Student: The target is the BolA-like ATP binding protein from Fokinia: MKKRMTEALLQRFPDAVLSIQEIACDEMHYHISIQTAEFVGKTLLEQHKMVYCTIGEYVGNEVHAVKIKTASPSY

The starting binder is a nanobody, numbered sequentially along its chain: QVQLQESGGGLVQSGGSLRLSCAASRNVIADLAVGWYRQAPGNQRELVASILAEGIIRYVDSVKGRFTISRDIAENTVYLQMNSLNPEDTAVYYCKGWDYVGGRLNTYWGKGTQVTVSS

Predicted complex (target, then binder):
């Protein structure tokens, strides 16, 4: 599951710096940290929408919960 | 409330084709990500294909080259064209829509349509 979400996020955000951690060793609960230039000028809500919509094909089926942290690149 | 309804399932011979439709109850397909899933008896429901609101399409390896997902925004419908069907494609097919509104991931499932491929 971690590999599939990684592939989906990198397909949508080719420049992303990405970390995915499984929280409970159950393949159902994940913490995602993602940084991409596409977040520049976006509100936190918009950034979360972009991420959740990208991985929504797995959530509610194999993945029960995801906590998302988003960041814009530092210059 | 968004409601999804599948249609187009049925019995088809091996090598045949079917087109499944997933119609939304409101004019929301342009803003909705949609995926097709299938479940054969005794198996978990599995992803088949998806199309995101921005138009990114994914297929699982077992259906690449045989199935095509598409959408028609004017008809408020997502399609799954299934060609070169074989008995292993026999399953109940479900459409799922999702969006992120109100600070949460919202999920909408159809009721499913049976596809049976005879040898």
């Amino acid at each position: 599951m971690k590999k599939r979400m990684t592939e989906a996020l990198l397909q949508r955000f080719p420049d992303a710096v990405l970390s995915i951690q499984e929280i409970a060793c159950d393949e159902m609960h994940y913490h995602i940290s993602i940084q991409t230039a596409e977040f520049v000028g976006k509100t936190l809500l918009e950034q979360h929408k972009m991420v959740y919509c990208t991985i929504g094909e797995y959530v509610g089926n194999e993945v029960h919960a995801v906590k998302i942290k988003t960041a814009s690149p530092s210059y | 409330q968004v409601q999804l309804q599948e249609s187009g399932g049925g019995l088809v011979q091996s090598g045949g084709s079917l087109r499944l439709s997933c119609a939304a109850s409101r004019n929301v397909i342009a803003d909705l990500a949609v995926g097709w899933y299938r479940q054969a008896p005794g198996n978990q429901r599995e992803l088949v294909a998806s199309i995101l609101a921005e138009g990114i399409i994914r297929y699982v390896d077992s259906v690449k080259g045989r199935f095509t997902i598409s959408r028609d925004i004017a008809e408020n419908t997502v399609y799954l064209q299934m060609n070169s069907l074989n008995p292993e494609d026999t399953a109940v097919y479900y459409c799922k829509g999702w969006d992120y509104v109100g600070g949460r991931l919202n999920t909408y499932w159809g009721k499913g349509t049976q596809v049976t491929v005879s040898s």

Tutor: All the structures and outcomes we discuss are computed predictions, and none is an experimental measurement.

Student: What does Leu105→Phe in the binder's CDR3 do to binding?

Tutor: It leaves predicted binding about the same. Leucine lies against the target's Tyr52 and Val59, and phenylalanine keeps both contacts while adding Gly56. Either hydrophobic side chain seems to cover this patch adequately, and the starting design remains the current lead.

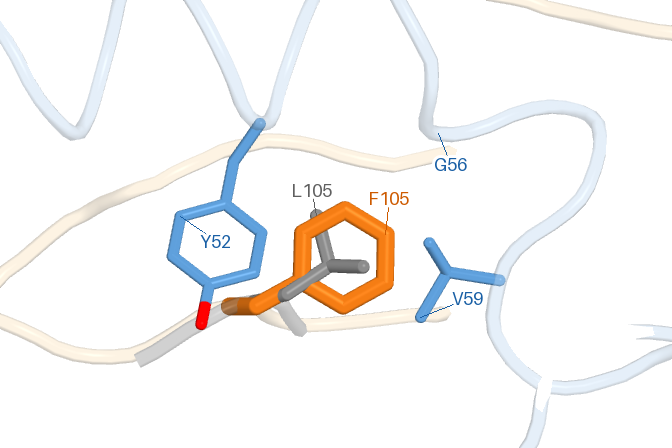
Leu105→Phe beside target Tyr52, Gly56 and Val59, with the old side chain gray, the new one orange and target residues blue. Throughout, dashed lines are the polar contacts of just the one model drawn; the text follows the consensus of the predictions, so the two can differ.

Student: True or false: Leu52→Gly in CDR2 would cost the binder some binding.

Tutor: True, binding is predicted to fall. Leucine only grazes the target's Cys53, Thr54 and Glu57, but with glycine no reliable bound arrangement emerges. Such light contacts hardly explain the loss. Removing the side chain may leave a gap or make the loop too flexible.

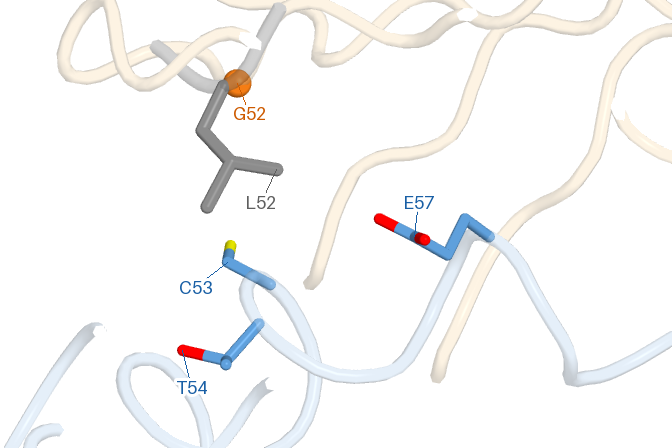
Leu52→Gly near target Cys53, Thr54 and Glu57.

Student: Is complex formation favoured or disfavoured by Tyr100→Val in CDR3?

Tutor: Disfavoured, according to the prediction. The tyrosine rests against Lys49 and Tyr52 on a target helix, whereas the valine variant cannot be placed with confidence. Valine is hydrophobic too, but probably too short to span those two side chains.

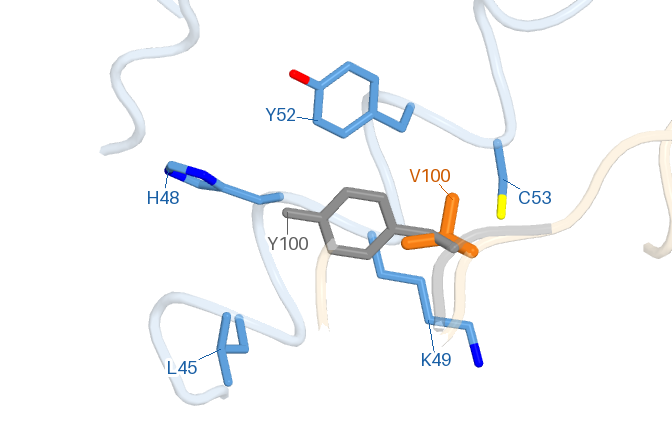
Tyr100→Val with target Leu45, His48, Lys49, Tyr52 and Cys53.

Student: Can Tyr100→Asn be regarded as beneficial for engaging the target?

Tutor: No, it is predicted to be strongly detrimental, and the binding geometry is again uncertain. Asparagine is both short and polar. It presumably makes a poor substitute for a ring lying against the target's Tyr52 and the hydrocarbon stem of Lys49.

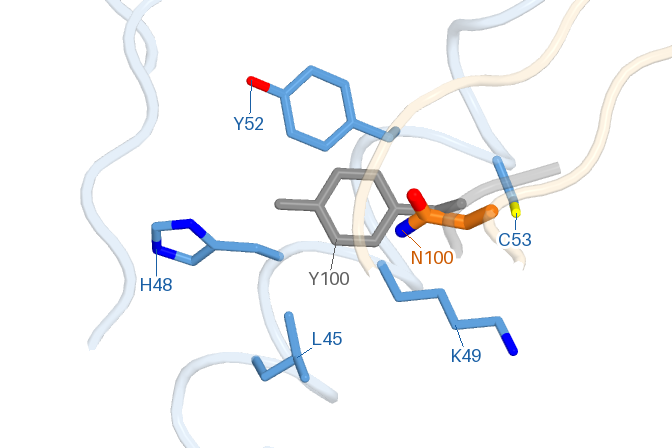
Tyr100→Asn with target Leu45, His48, Lys49, Tyr52 and Cys53.

Student: Does the Tyr100→Phe variant bind more tightly than the current lead?

Tutor: No, predicted binding is essentially unchanged. Phenylalanine preserves the contacts with the target's Lys49 and Tyr52 and also touches Leu45. Together with valine and asparagine, this suggests that the ring matters and the hydroxyl is dispensable. The current lead keeps its tyrosine.

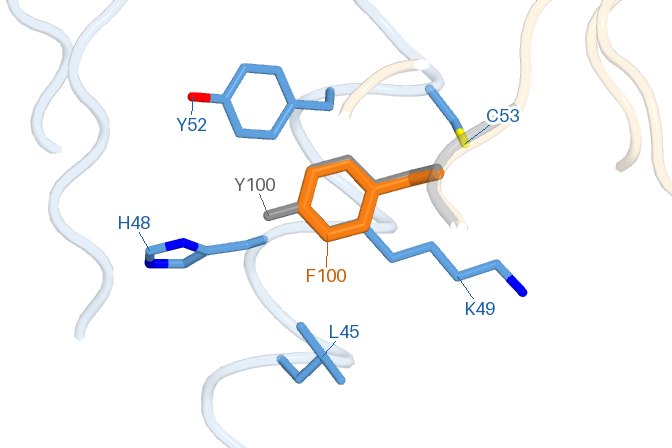
Tyr100→Phe with target Leu45, His48, Lys49, Tyr52 and Cys53.

Student: Explain the effect of Ile57→Thr/Arg58→His/Tyr100→Ser.

Tutor: It severely impairs predicted binding, leaving no dependable model of the complex. In CDR2, Ile57 only brushes the target's Gln11, but Arg58 contacts Ala8, packs against and hydrogen-bonds to Gln11, and forms a salt bridge with Glu57. Histidine is shorter and mostly uncharged, while serine removes the ring at binder position 100. Both are plausible causes, though this trial cannot separate the three substitutions.

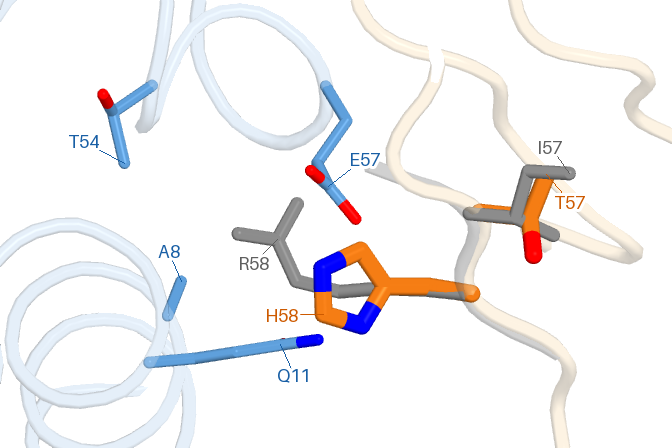
Arg58→His and Ile57→Thr, laid onto the earlier design's pose, with target Ala8, Gln11, Thr54 and Glu57.

Student: True or false: Ile56→Phe in CDR2 would sacrifice some binding.

Tutor: False; it gains predicted binding and becomes the current lead. Both residues sit against the target's Gln11 and Arg12, but a flat ring may cover those long side chains better, and aromatic faces pair well with arginine. Elsewhere, binder Arg58 gains a hydrogen bond to target Tyr58, while binder Trp98 stops packing against Cys53, so the benefit may not be purely local.

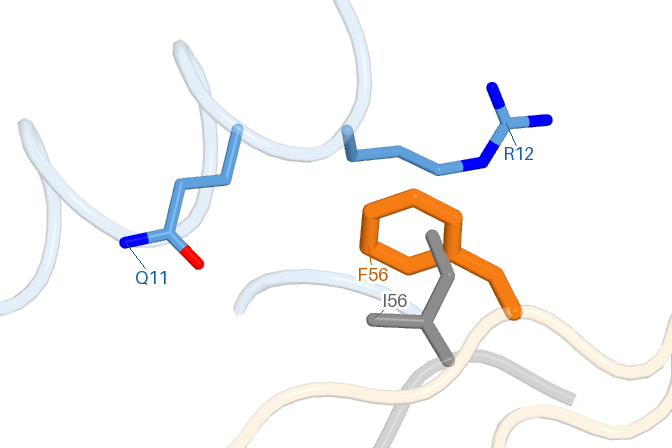
Ile56→Phe beside target Gln11 and Arg12.

Student: Does Arg58→Tyr favour or disfavour the complex?

Tutor: It strongly disfavours it in the prediction, and no convincing pose remains. In the current lead, this arginine touches the target's Ala8, hydrogen-bonds to Gln11 and Tyr58, and pairs with Glu57. Tyrosine has bulk and a hydroxyl, but no positive charge, and it probably cannot serve so many partners at once.

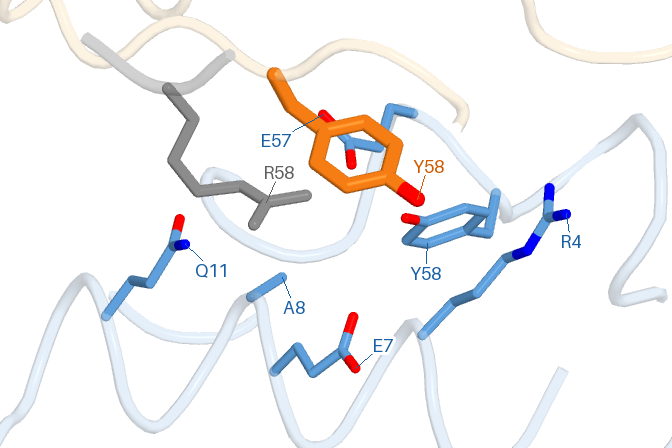
Arg58→Tyr amid target Ala8, Gln11, Glu57, Tyr58 and nearby residues.

Student: Is Gly103→Tyr in CDR3 beneficial for engaging the target?

Tutor: No, it is predicted to be inconsequential. Glycine makes no lasting contact, and tyrosine reaches the target's Leu45. There is evidently room for a ring, but this added contact seems to contribute little by itself. The current lead retains glycine.

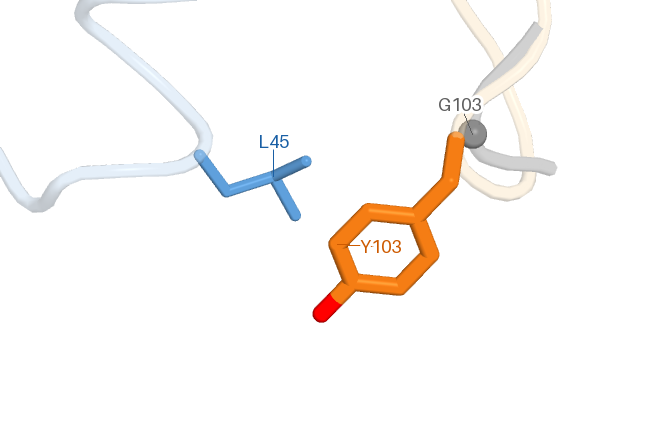
Gly103→Tyr beside target Leu45.

Student: Does the Arg58→Lys variant bind more tightly than the current lead?

Tutor: No; predicted binding is much weaker. Lysine keeps the salt bridge to the target's Glu57 and the hydrogen bond to Tyr58, but loses Ala8 and Gln11 altogether. Binder Ser50 also stops packing against Glu57, although Trp98 regains its packing with Cys53. Charge alone appears insufficient: arginine's broad, flat guanidinium group can probably bridge the two target helices in a way that lysine's single amino group cannot.

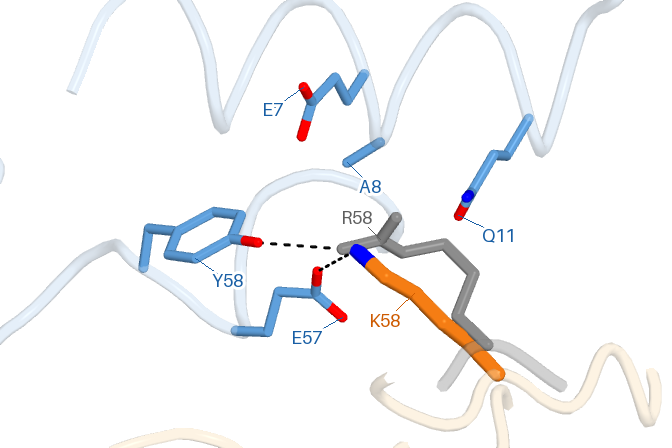
Arg58→Lys with target Glu7, Ala8, Gln11, Glu57 and Tyr58.

Student: What does Leu52→Asp/Phe56→Tyr/Arg58→Phe do to binding?

Tutor: It sharply reduces predicted binding, and the binder has no well-defined placement. Aspartate puts a charge where leucine skimmed the target's Arg12, Cys53 and Thr54, and tyrosine adds a hydroxyl to the ring that lay on Gln11 and Arg12. Phenylalanine cannot make Arg58's polar bonds. That loss could be enough, judging by earlier trials, so we learn little about the other two substitutions.

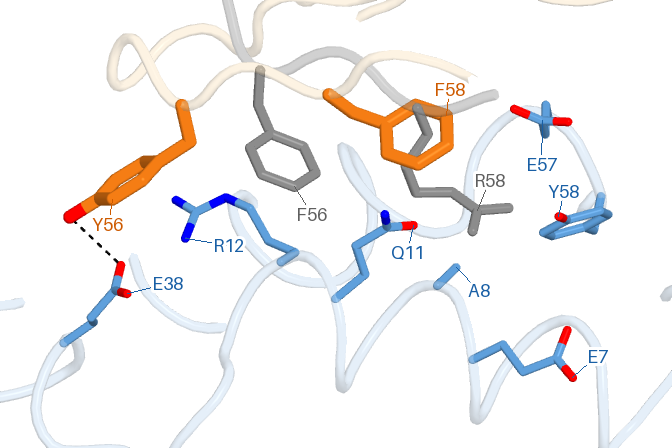
Arg58→Phe and Phe56→Tyr with target residues including Ala8, Gln11, Arg12, Glu57 and Tyr58.

Student: True or false: Ala33→Asn/Gly103→Tyr/Leu105→Phe would cost some binding.

Tutor: False; predicted binding improves, and all three enter the current lead. In CDR1, Asn33 meets the target's Cys53, where alanine had no stable contact. Tyr103 lies against Leu45 and hydrogen-bonds to its backbone, while Phe105 covers Tyr52, Gly56 and Val59. The binder's Leu52 now packs against Cys53, and its Tyr100 against His48.

Each aromatic substitution made little difference alone, but Asn33 has no trial of its own. The gain could come from the asparagine or from several small contacts reinforcing one another.

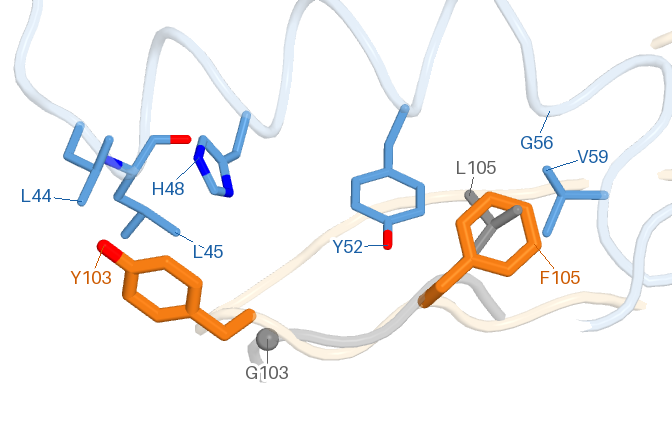
Leu105→Phe and Gly103→Tyr with target Leu44, Leu45, His48, Tyr52, Gly56 and Val59.

Student: Is complex formation favoured by Phe56→Leu?

Tutor: No, the prediction disfavours it. Leucine still touches the target's Gln11 and Arg12, though binder Leu52 loses its packing against Cys53. Phenylalanine has now outperformed both isoleucine and leucine here, which suggests that the ring offers something beyond hydrophobicity.

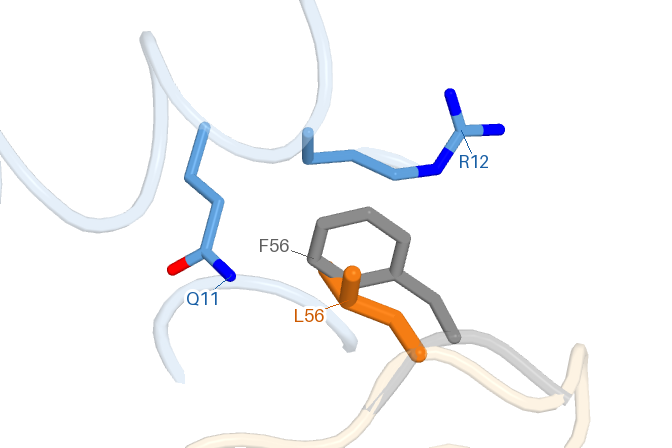
Phe56→Leu beside target Gln11 and Arg12.

Student: Can Tyr100→Arg be considered helpful for engaging the target?

Tutor: No, it is predicted to be highly detrimental. Tyrosine now contacts the target's Leu45, His48, Lys49 and Tyr52, and arginine keeps only Tyr52. Binder Tyr103 also loses both its packing and its hydrogen bond with Leu45. A positive charge near the target's Lys49 may be unwelcome, and the ring may have been supporting the neighbouring part of CDR3.

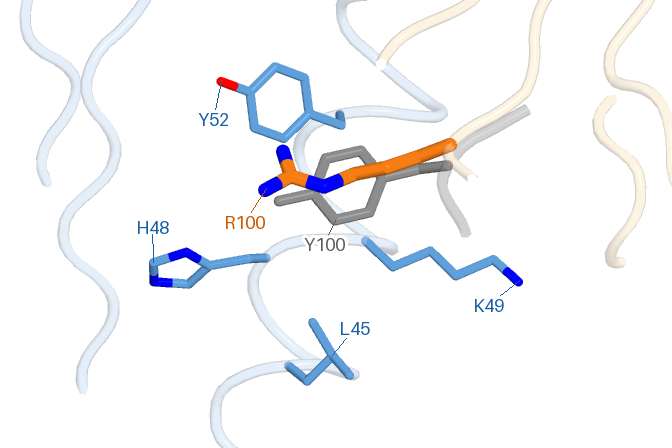
Tyr100→Arg with target Leu45, His48, Lys49 and Tyr52.

Student: Does Arg58→Tyr/Tyr103→Phe/Phe105→Ile bind more tightly than the current lead?

Tutor: No; binding is expected to be far weaker, with no trustworthy pose. Phe103 lacks the hydroxyl that could bond to the target's Leu45 backbone, and Ile105 offers less surface to Tyr52, Gly56 and Val59. However, Arg58→Tyr was very damaging on its own, so losing the arginine's links to Gln11 and Glu57 may explain the result without either of them.

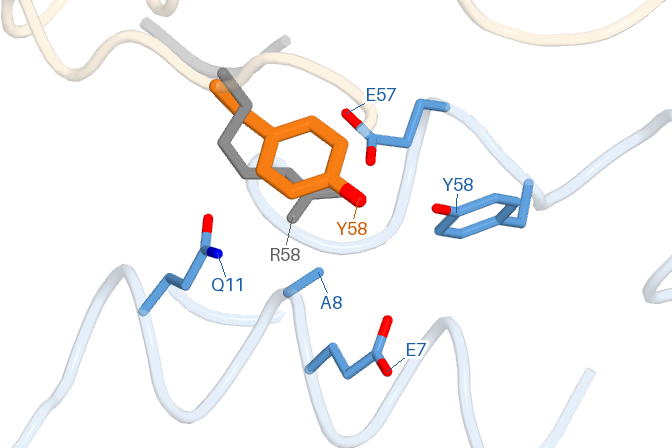
Arg58→Tyr with target Glu7, Ala8, Gln11, Glu57 and Tyr58.

Student: Explain how Arg58→Ile/Tyr100→Arg/Phe105→Trp affects binding.

Tutor: It greatly impairs predicted binding, and the arrangement of the complex is unresolved. Isoleucine cannot form the salt bridge with the target's Glu57 or the hydrogen bond to Gln11, and Arg100 has already fared badly in place of the ring. With those two present, we cannot tell whether the larger tryptophan suits the patch around the target's Tyr52, Gly56 and Val59.

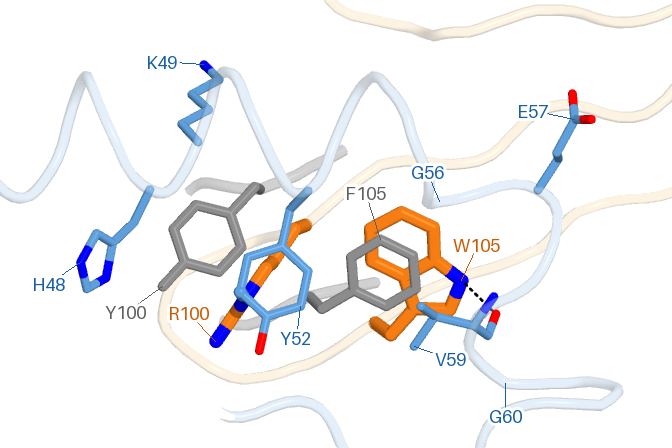
Phe105→Trp and Tyr100→Arg with target residues including His48, Lys49, Tyr52, Gly56 and Val59.

Student: True or false: Leu52→Gln would lose some binding.

Tutor: False; predicted binding increases, making this the current lead. Glutamine keeps leucine's contact with the target's Cys53 and adds a hydrogen bond to Thr54. Binder Trp98 also packs against Cys53 again and gains a hydrogen bond to the backbone of target Tyr52. Given the loss with glycine, this position seems to need a side chain that fills the space, and a polar tip can additionally engage the threonine.

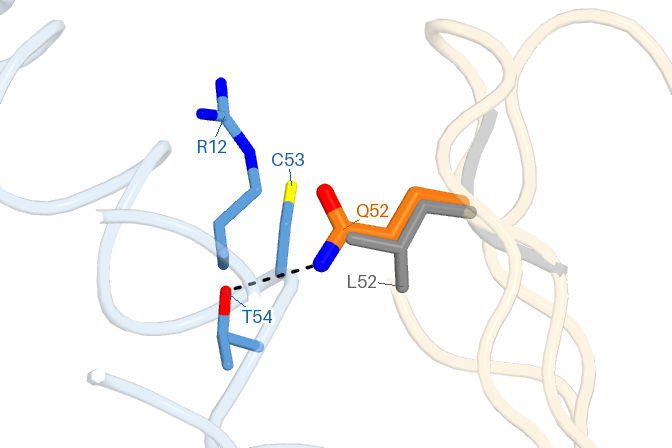
Leu52→Gln near target Arg12, Cys53 and Thr54.

Student: Which design comes out best overall?

Tutor: The one carrying Ala33→Asn/Leu52→Gln/Ile56→Phe/Gly103→Tyr/Leu105→Phe. It is predicted to bind far better than the starting nanobody, although its modelled interface is only moderately confident.

Its sequence is: QVQLQESGGGLVQSGGSLRLSCAASRNVIADLNVGWYRQAPGNQRELVASIQAEGFIRYVDSVKGRFTISRDIAENTVYLQMNSLNPEDTAVYYCKGWDYVGYRFNTYWGKGTQVTVSS

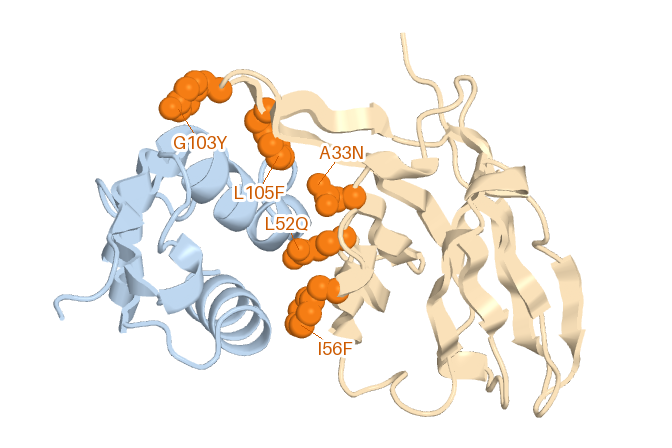
The whole final complex, with the target pale blue, the binder pale orange and side chains that differ from the start as orange spheres.

Student: What does this target want from a binder?

Tutor: The predictions favour two anchors above all. One is arginine at binder position 58, linking the target's Ala8 and Gln11 to Glu57. The other is an aromatic ring at binder position 100, tyrosine or phenylalanine, lying along the helix that bears Lys49 and Tyr52.

Around those, they favour phenylalanine at binder position 56 against the target's Gln11 and Arg12, and glutamine at 52 to reach Thr54. Binder Asn33, Tyr103 and Phe105 help as a set, covering Cys53, Leu45 and the patch around Val59.

Several unchanged binder residues also carry the modelled interface, though their importance is untested. Glu54 pairs with target Arg12, Ser50 hydrogen-bonds to target Glu57, and Tyr37, Lys96 and Trp98 bond to the target's backbone.

The predictions argue against replacing the binder's Arg58, even with lysine, and against short or positively charged side chains at 100, glycine at 52, or trading the ring at 56 for an aliphatic side chain.